An isoleucine on a β-strand of choline binding protein A, from Leuconostoc, lies at the heart of this binding site. A 69-residue minibinder pairs one of its own strands with that residue's backbone and rests a helix against it. All structures and binding outcomes described here come from computation, not measurement.

Target sequence: MTIGFQNLGNKTVYYNSQGQMIYGEQKIDNNWYYFDKVTGAISDDSTIVPKNAKEAGINGYNNGGWGYYSHNCTAFVAGVLSAQGVPDSVIRGLGNGSEWASCARNKGLRVDLIPEPGTAISFKGGTSLYPYAEGHVAYVTSINNDGTFNIIEGNYSGLAYHERIIRVDSTVAGIIHF

Starting binder: MKYKAKVIQEEKDPKDPDGYVYVLIPKVEKEFDSKEEAKKWSNKKYDEFLKNPKGSNPEGTHSIIEKIE

Here is the predicted structure of the unmutated complex.
């Protein structure tokens, strides 16, 4: 029986404990979600994302902090998370980009493959997209109803600020919920 | 303002005779002035490549739209 969040490629949906796909506004694990009333596809432009997320990420990237060196993807995401209101003790100590998922699990945070606004997405290293062992980490800003989601990031191609629209795929080490 | 949409599939690296190394092989890309047009095209291509035997599941097929301006 399929239960919980499921990424179907072209949409993300939720199955209740009876295996039924849910629709409309629903509260799951103390968070509110919107599922399309016809397709069940999640979408989310949540207000949890700071209005200054771009500037906060660039400032984190330029300055470093939370134990992360400047000009790294980790410092960018830490800057956004700090502006979101995540405590410094939670942000620090997550390691290289590829290590954020495992380190976050060790700290007791929820880590899965379900993107939400306000989450961090950790990418495996040693792939052609992320060739260095340090991998990469980005910040999820919104969820689209077509199975894609929006991210912002630093140190992607050496840029202080970059945006992508992506899907969960084999390069993802995990998605961290704060 | 411009967007570059790409669909990429994971394939075994022909330079690894043991078959343990995978690489991301670009399949299609196109630039758009509109985010909405980029998403429509990208979703159509993603669905087409999901049906391709080489990309057999969603994890091995990647769709990326990069904002470039």
């Amino acid at each position: 029986m399929t239960i919980g969040f499921q990424n179907l490629g072209n949409k993300t949906v939720y199955y209740n404990s009876q295996g039924q796909m849910i629709y409309g506004e629903q509260k799951i694990d103390n968070n509110w979600y919107y599922f399309d009333k016809v397709t069940g596809a999640i979408s989310d432009d949540s207000t949890i994302v700071p209005k200054n997320a771009k500037e906060a990420g660039i400032n984190g990237y330029n300055n470093g902090g939370w134990g992360y060196y400047s000009h790294n993807c980790t410092a960018f995401v830490a800057g956004v998370l700090s502006a979101q209101g995540v405590p410094d003790s939670v942000i620090r100590g997550l390691g290289n980009g590829s290590e954020w998922a495992s380190c976050a699990r060790n700290k007791g945070l929820r880590v899965d493959l379900i993107p939400e606004p306000g989450t961090a997405i950790s990418f495996k290293g040693g792939t052609s997209l992320y060739p260095y062992a340090e991998g990469h980490v980005a910040y999820v800003t919104s969820i689209n109803n077509d199975g894609t989601f929006n991210i912002i990031e630093g140190n992607y191609s050496g840029l202080a600020y970059h945006e992508r629209i992506i899907r969960v795929d084999s390069t993802v080490a995990g998605i961290i919920h704060f | 303002m411009k967007y570059k949409a790409k669909v990429i599939q994971e394939e075994k690296d022909p330079k690894d005779p043991d078959g343990y190394v995978y690489v991301l092989i670009p399949k299609v890309e196109k630039e758009f002035d509109s985010k909405e047009e980029a998403k429509k095209w990208s979703n159509k291509k993603y669905d087409e490549f999901l049906k391709n035997p080489k990309g057999s599941n969603p994890e091995g097929t990647h769709s990326i739209i990069e904002k470039i301006e």

The isoleucine is target I165. In the binder's third strand, I65 and K67 form backbone hydrogen bonds with target I165 and E163, respectively. From the binder's helix, K35 and K39 lean on I165, while N43 hydrogen-bonds to target D146 and R167. Each mutant is made from, and compared with, the working design, meaning the best sequence so far. Replacements always refer to the binder.

## Mutant 1: positions 8, 10 and 63

I8→L, E10→Y and S63→Q together give a better predicted binder. On the third strand, serine only grazed the target, whereas the longer glutamine lies against target R167 and hydrogen-bonds to it. On the first strand, position 8 makes no lasting contact either way, and Y10 gives up a hydrogen bond to target S170. Elsewhere, binder H62 and K67 gain hydrogen bonds to target S170 and H162. Q63 is a plausible contributor, though it is not isolated here. All three replacements are carried forward.

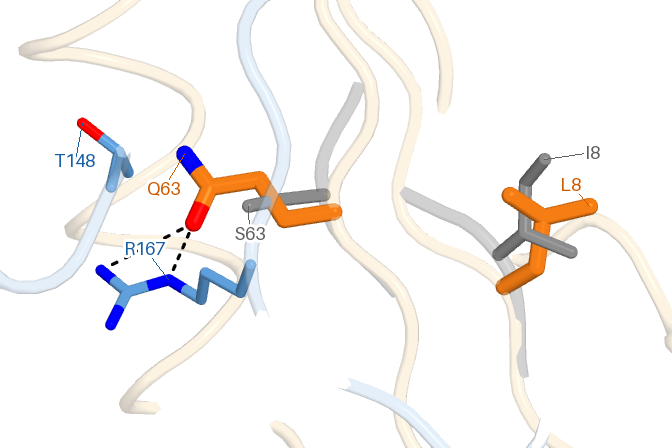
S63→Q and I8→L, with old side chains in gray, new ones in orange, and target T148 and R167 in blue. Throughout, dashed lines are the polar contacts of just the one model drawn; some don't hold up in repeat predictions, and the text doesn't count them.

## Mutant 2: positions 39 and 61

With K39→T and T61→R, the mutant is far inferior by the score. K39 rested on target I165, while T61, in the third strand, skimmed target D169. The mutant cannot be placed reliably, so its contacts are unknown. Threonine may be too short, or arginine too bulky.

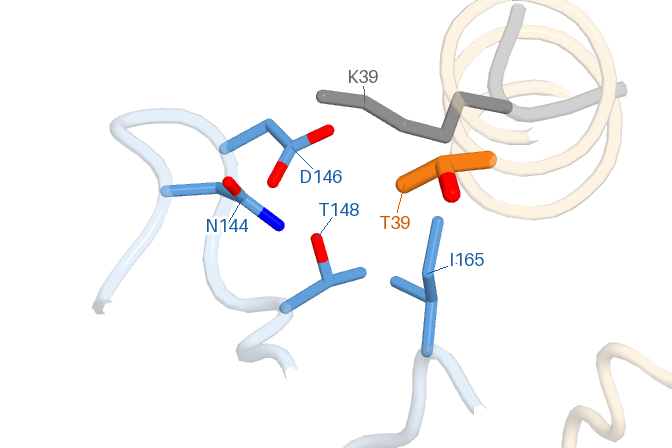
K39→T laid onto the earlier pose, with target N144, D146 and I165.

## Mutant 3: position 65

I65→M alone makes a much poorer predicted binder. I65 both pairs with the backbone of target I165 and packs against it, and with methionine no dependable complex emerges. Isoleucine branches close to the backbone and favors strands, so a flexible, unbranched substitute may support the pairing less well.

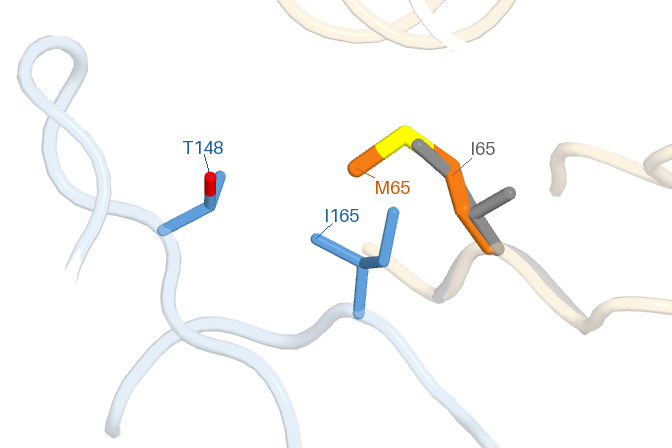
I65→M beside target T148 and I165.

## Mutant 4: positions 39 and 66

Combining K39→L with E66→I proves far inferior by the score. Besides the contact of K39 with target I165, this affects third-strand E66, which hydrogen-bonded to target Y156 and lay against Y156, H162 and R164. An isoleucine side chain cannot supply that bond, but the new arrangement is uncertain and either replacement could be responsible.

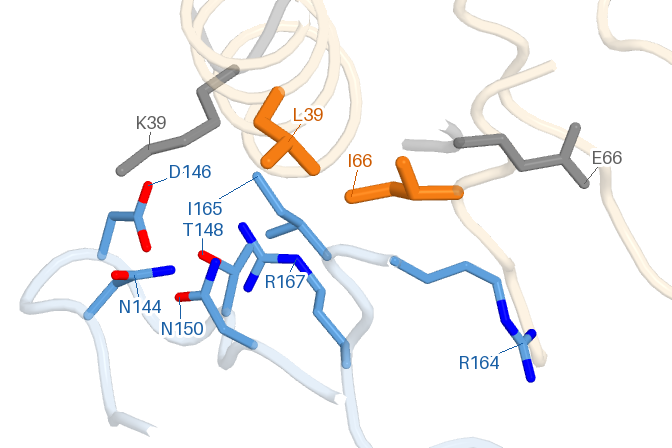
E66→I and K39→L overlaid on the earlier pose, with target D146, N150, R164 and I165.

## Mutant 5: position 63

A much poorer predicted binder results from Q63→A. Alanine lacks both the amide that bonded to target R167 and the length to lie alongside it, and the binder's placement becomes unclear. This single replacement suggests that glutamine does real work here.

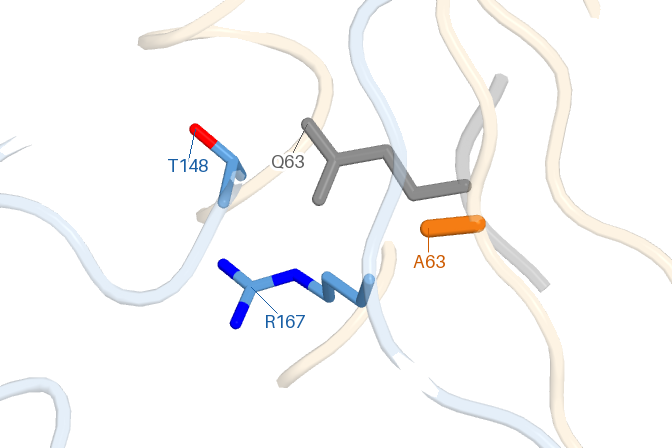
Q63→A with target T148 and R167.

## Mutant 6: position 39

K39→R is far superior by the score. Lysine packed against target I165. Arginine keeps that contact, extends to target N144, hydrogen-bonds to N145 and forms a salt bridge with D146. Since both side chains are positive, the gain probably comes from arginine's reach and its broad guanidinium group, which can donate hydrogen bonds in several directions. R39 joins the working design.

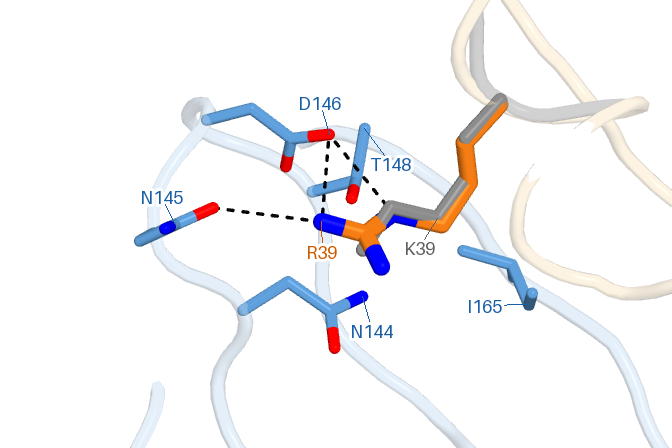
K39→R, with the old binder laid onto the new pose, near target N144, N145, D146 and I165.

## Mutant 7: positions 24 and 43

L24→P and N43→G yield a much poorer predicted binder. In the second strand, L24 made a backbone hydrogen bond to target S128 and touched L129, and proline keeps neither contact. In the helix, G43 loses the bonds to target D146 and R167, now only brushing the latter. Binder H62 also loses its bond to target S170. The fold may suffer too, as proline tends to disrupt strands and glycine to loosen helices.

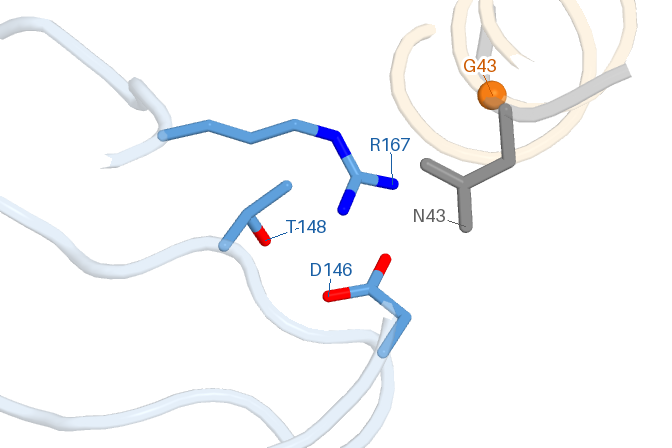
N43→G near target D146, T148 and R167.

## Mutant 8: positions 39 and 63

The pair R39→K and Q63→E is far inferior by the score. No trustworthy pose is available to inspect. Lysine earlier lacked arginine's contacts with the target's N144–D146 loop, and glutamate changes the group that bonded to target R167, so both may contribute.

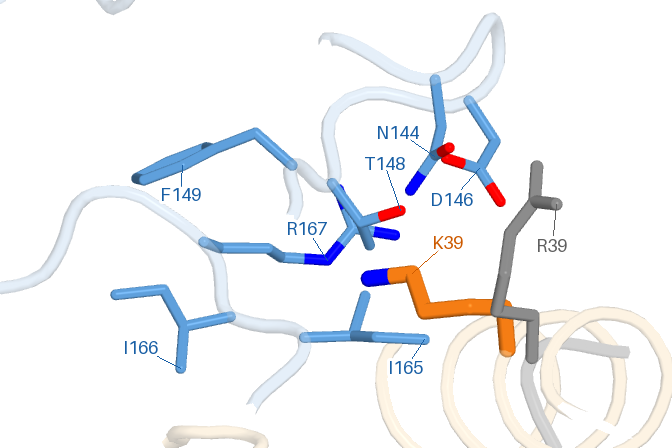
R39→K placed on the earlier pose, with target N144, D146, I165 and R167.

## Mutant 9: position 39

After R39→I, the design is a much poorer predicted binder. Isoleucine might seem a natural partner for target I165, but it cannot reproduce arginine's bonds to N145 and D146. The docking becomes unreliable, suggesting that hydrophobic character is not enough at this helix position.

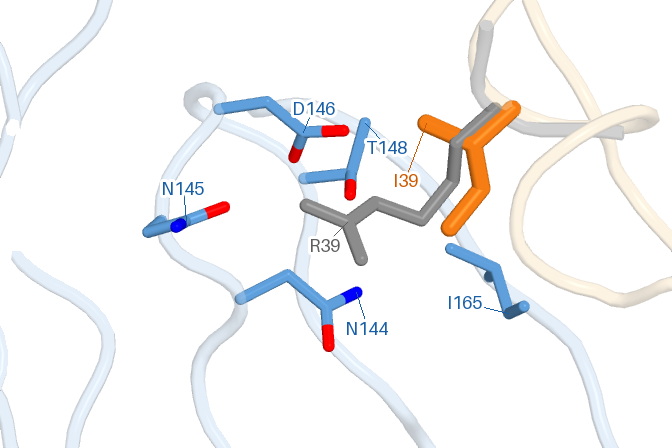
R39→I among target N144, N145, D146 and I165.

## Mutant 10: positions 36, 39 and 59

E36→G, R39→G and E59→V leave the mutant far inferior by the score. G39 retains only a faint touch on target D146, loop residue 59 loses its slight contact with target S170, and helix position 36 stays off the interface. The binder shifts: Y10 and Y22 engage the target's G126–S128 stretch, while L24 and H62 lose packing against target L129 and D169. The new contacts apparently do not repay the losses, and the glycines may also weaken the helix.

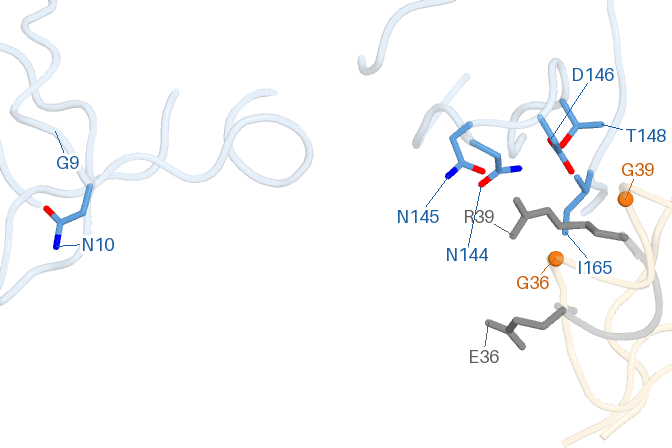
R39→G and E36→G, with target N144, N145, D146 and I165.

## Mutant 11: position 39

R39→A produces a much poorer predicted binder. The side chain that spanned target I165 and D146 shrinks to a methyl group, and no convincing pose remains. Because alanine suits helices, lost contacts are a likelier cause than a damaged fold.

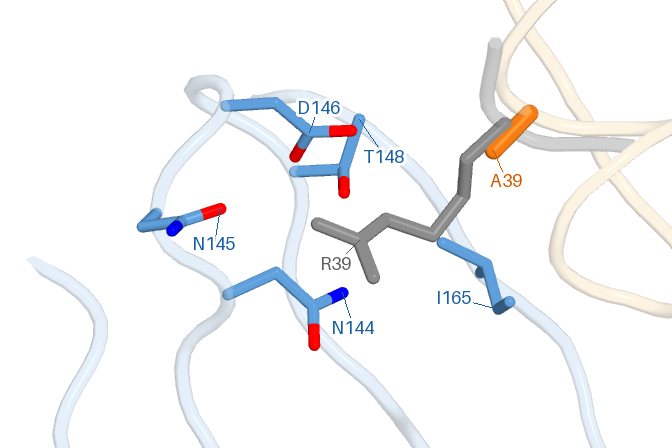
R39→A beside target N144, N145, D146 and I165.

## Mutant 12: positions 23, 36 and 43

The mutant carrying V23→A, E36→I and N43→R is far inferior by the score. Second-strand V23 hardly touched target S128, and E36 had no stable partner, but N43 bonded to target D146 and R167. An arginine there could crowd and repel R167, although the unresolved complex and the accompanying replacements leave this a guess.

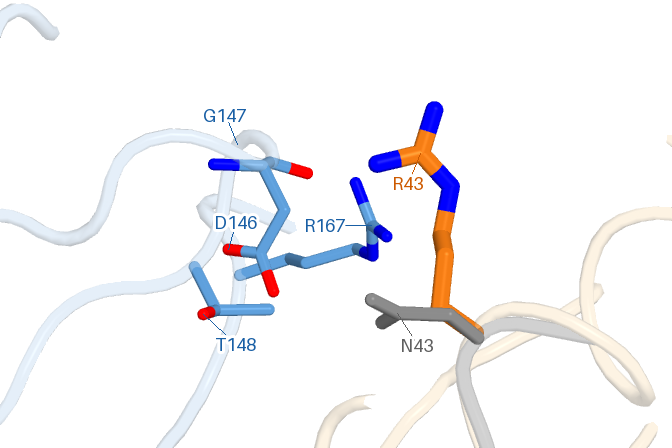
N43→R superimposed on the earlier pose, with target D146, T148 and R167.

## Mutant 13: positions 39 and 63

Making R39→I and Q63→S at once gives a much poorer predicted binder. Both shorten side chains that reached polar partners, including target D146 and R167, and the binding geometry becomes uncertain. R39→I was already damaging alone, so little can be learned about serine.

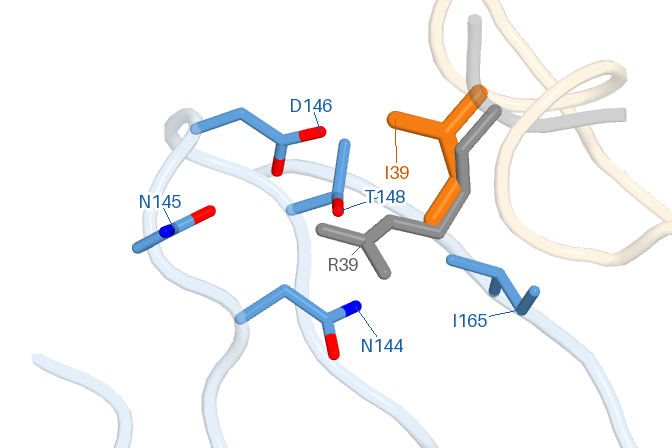
R39→I with target N144, N145, D146 and I165.

## Mutant 14: positions 15, 24 and 63

K15→N, L24→Q and Q63→E are jointly far inferior by the score. Loop residue K15 had no persistent contact, whereas L24 met target L129 and Q63 met R167. Turning the leucine polar or the glutamine acidic could each hurt, and there is no reliable model to distinguish them.

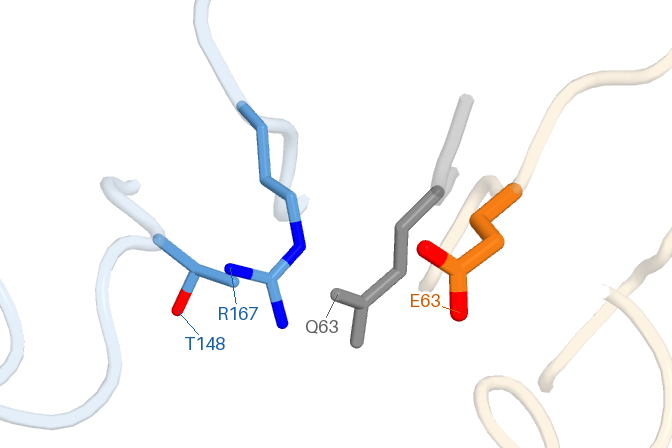
Q63→E near target T148 and R167.

## Mutant 15: positions 10 and 21

With Y10→E and V21→K, the design becomes a better predicted binder. Tyrosine only grazed target S170, and the restored glutamate hydrogen-bonds to it again. Binder E59 also gains a backbone-to-backbone bond with S170. Loop position 21 makes no steady contact before or after, so the contacts point toward E10, without excluding an indirect effect of K21. Both replacements enter the working design.

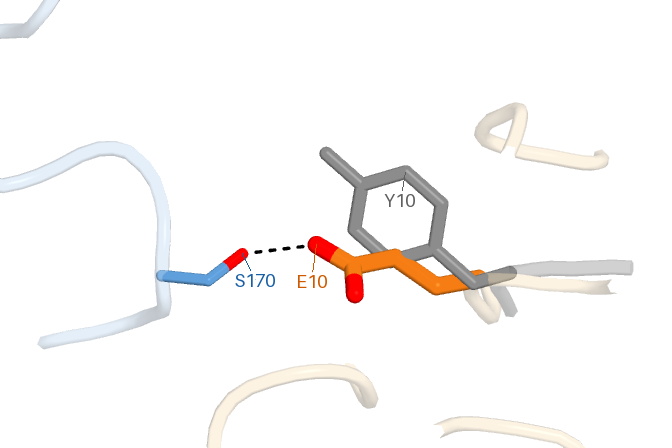
Y10→E beside target S170.

## Mutant 16: positions 58 and 62

P58→S plus H62→K is, by the score, far inferior. Loop residue P58 sat against target N30, and third-strand H62 hydrogen-bonded to target D169 and S170. Lysine's charge might suit D169, but it lacks the shape of histidine's ring, and serine may loosen the loop. With the mutant's position in doubt, neither explanation can be confirmed.

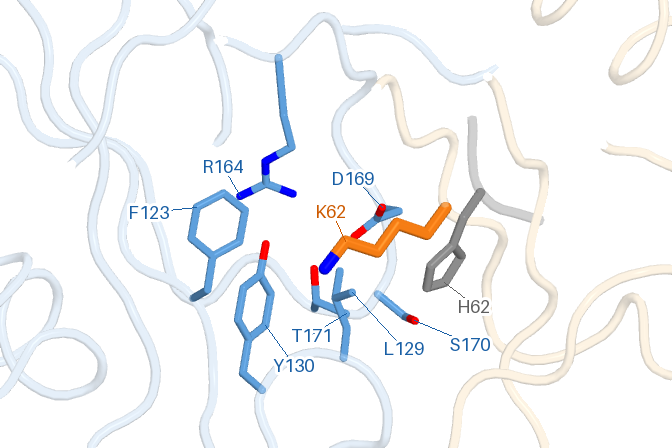
H62→K laid onto the earlier pose, with target L129, D169, S170 and T171.

## Mutant 17: position 65

Trimming a single carbon with I65→V gives a poorer predicted binder. Valine keeps the backbone pairing and packing with target I165, but neighboring binder E66 loses its contacts with target Y156, H162 and R164. The penalty is milder than with methionine, suggesting that branching preserves the pairing while isoleucine's extra bulk helps seat the strand.

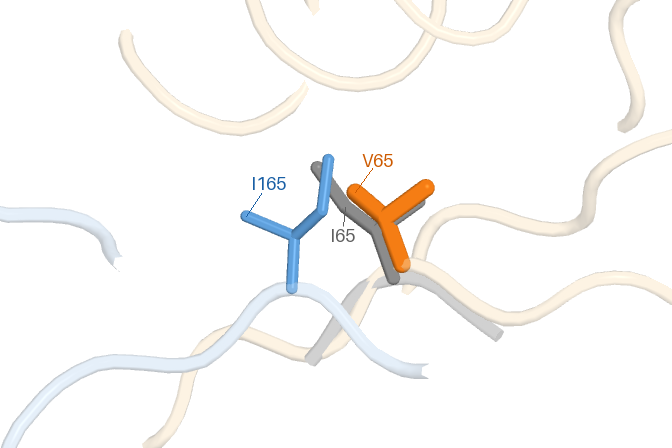
I65→V against target I165.

## Mutant 18: position 63

On its own, Q63→E is far inferior by the score. Glutamate might be expected to turn the hydrogen bond with target R167 into a salt bridge, yet no credible pose forms. The contacts do not explain this. Possibly the amide's hydrogen-bond donor is needed, or a negative charge sits badly near target D146.

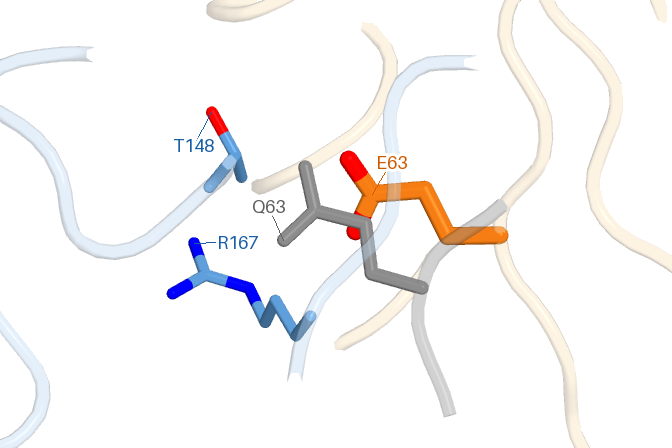
Q63→E alongside target T148 and R167.

## What the target wants

The best design overall is mutant 15, a far better predicted binder than the start, with a confidently modelled interface. It carries I8→L, V21→K, K39→R and S63→Q.

Final binder: MKYKAKVLQEEKDPKDPDGYKYVLIPKVEKEFDSKEEARKWSNKKYDEFLKNPKGSNPEGTHQIIEKIE

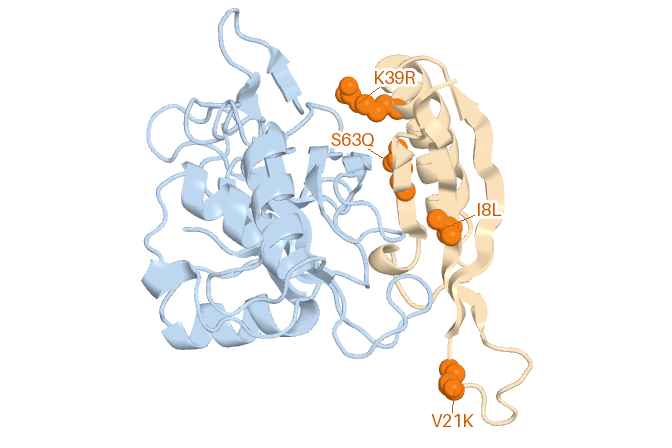
The final complex, with the target pale blue, the binder pale orange, and side chains that differ from the start as orange spheres.

The predictions favor a binder strand paired with target E163 and I165 through K67 and I65, with isoleucine preferred to valine and strongly preferred to methionine at 65. On the same strand, they favor the neutral amide of Q63 against target R167. From the helix, they favor arginine at 39, long enough to pack on target I165 and form a salt bridge with D146. Single replacements support the choices at 39, 63 and 65.

Evidence for the surrounding positions comes from combined replacements and is less direct. It favors keeping hydrophobic L24 against target L129, along with the hydrogen-bonding side chains of E10, N43, H62 and E66. L8 and K21 have no demonstrated role of their own.

The predictions disfavor short or purely hydrophobic side chains at 39 and alanine or glutamate at 63, and they caution against glycine in the helix or proline in a contacting strand. Matching a nearby charge is not enough: the favored side chains also have the reach, shape and hydrogen-bonding groups to fit their partners.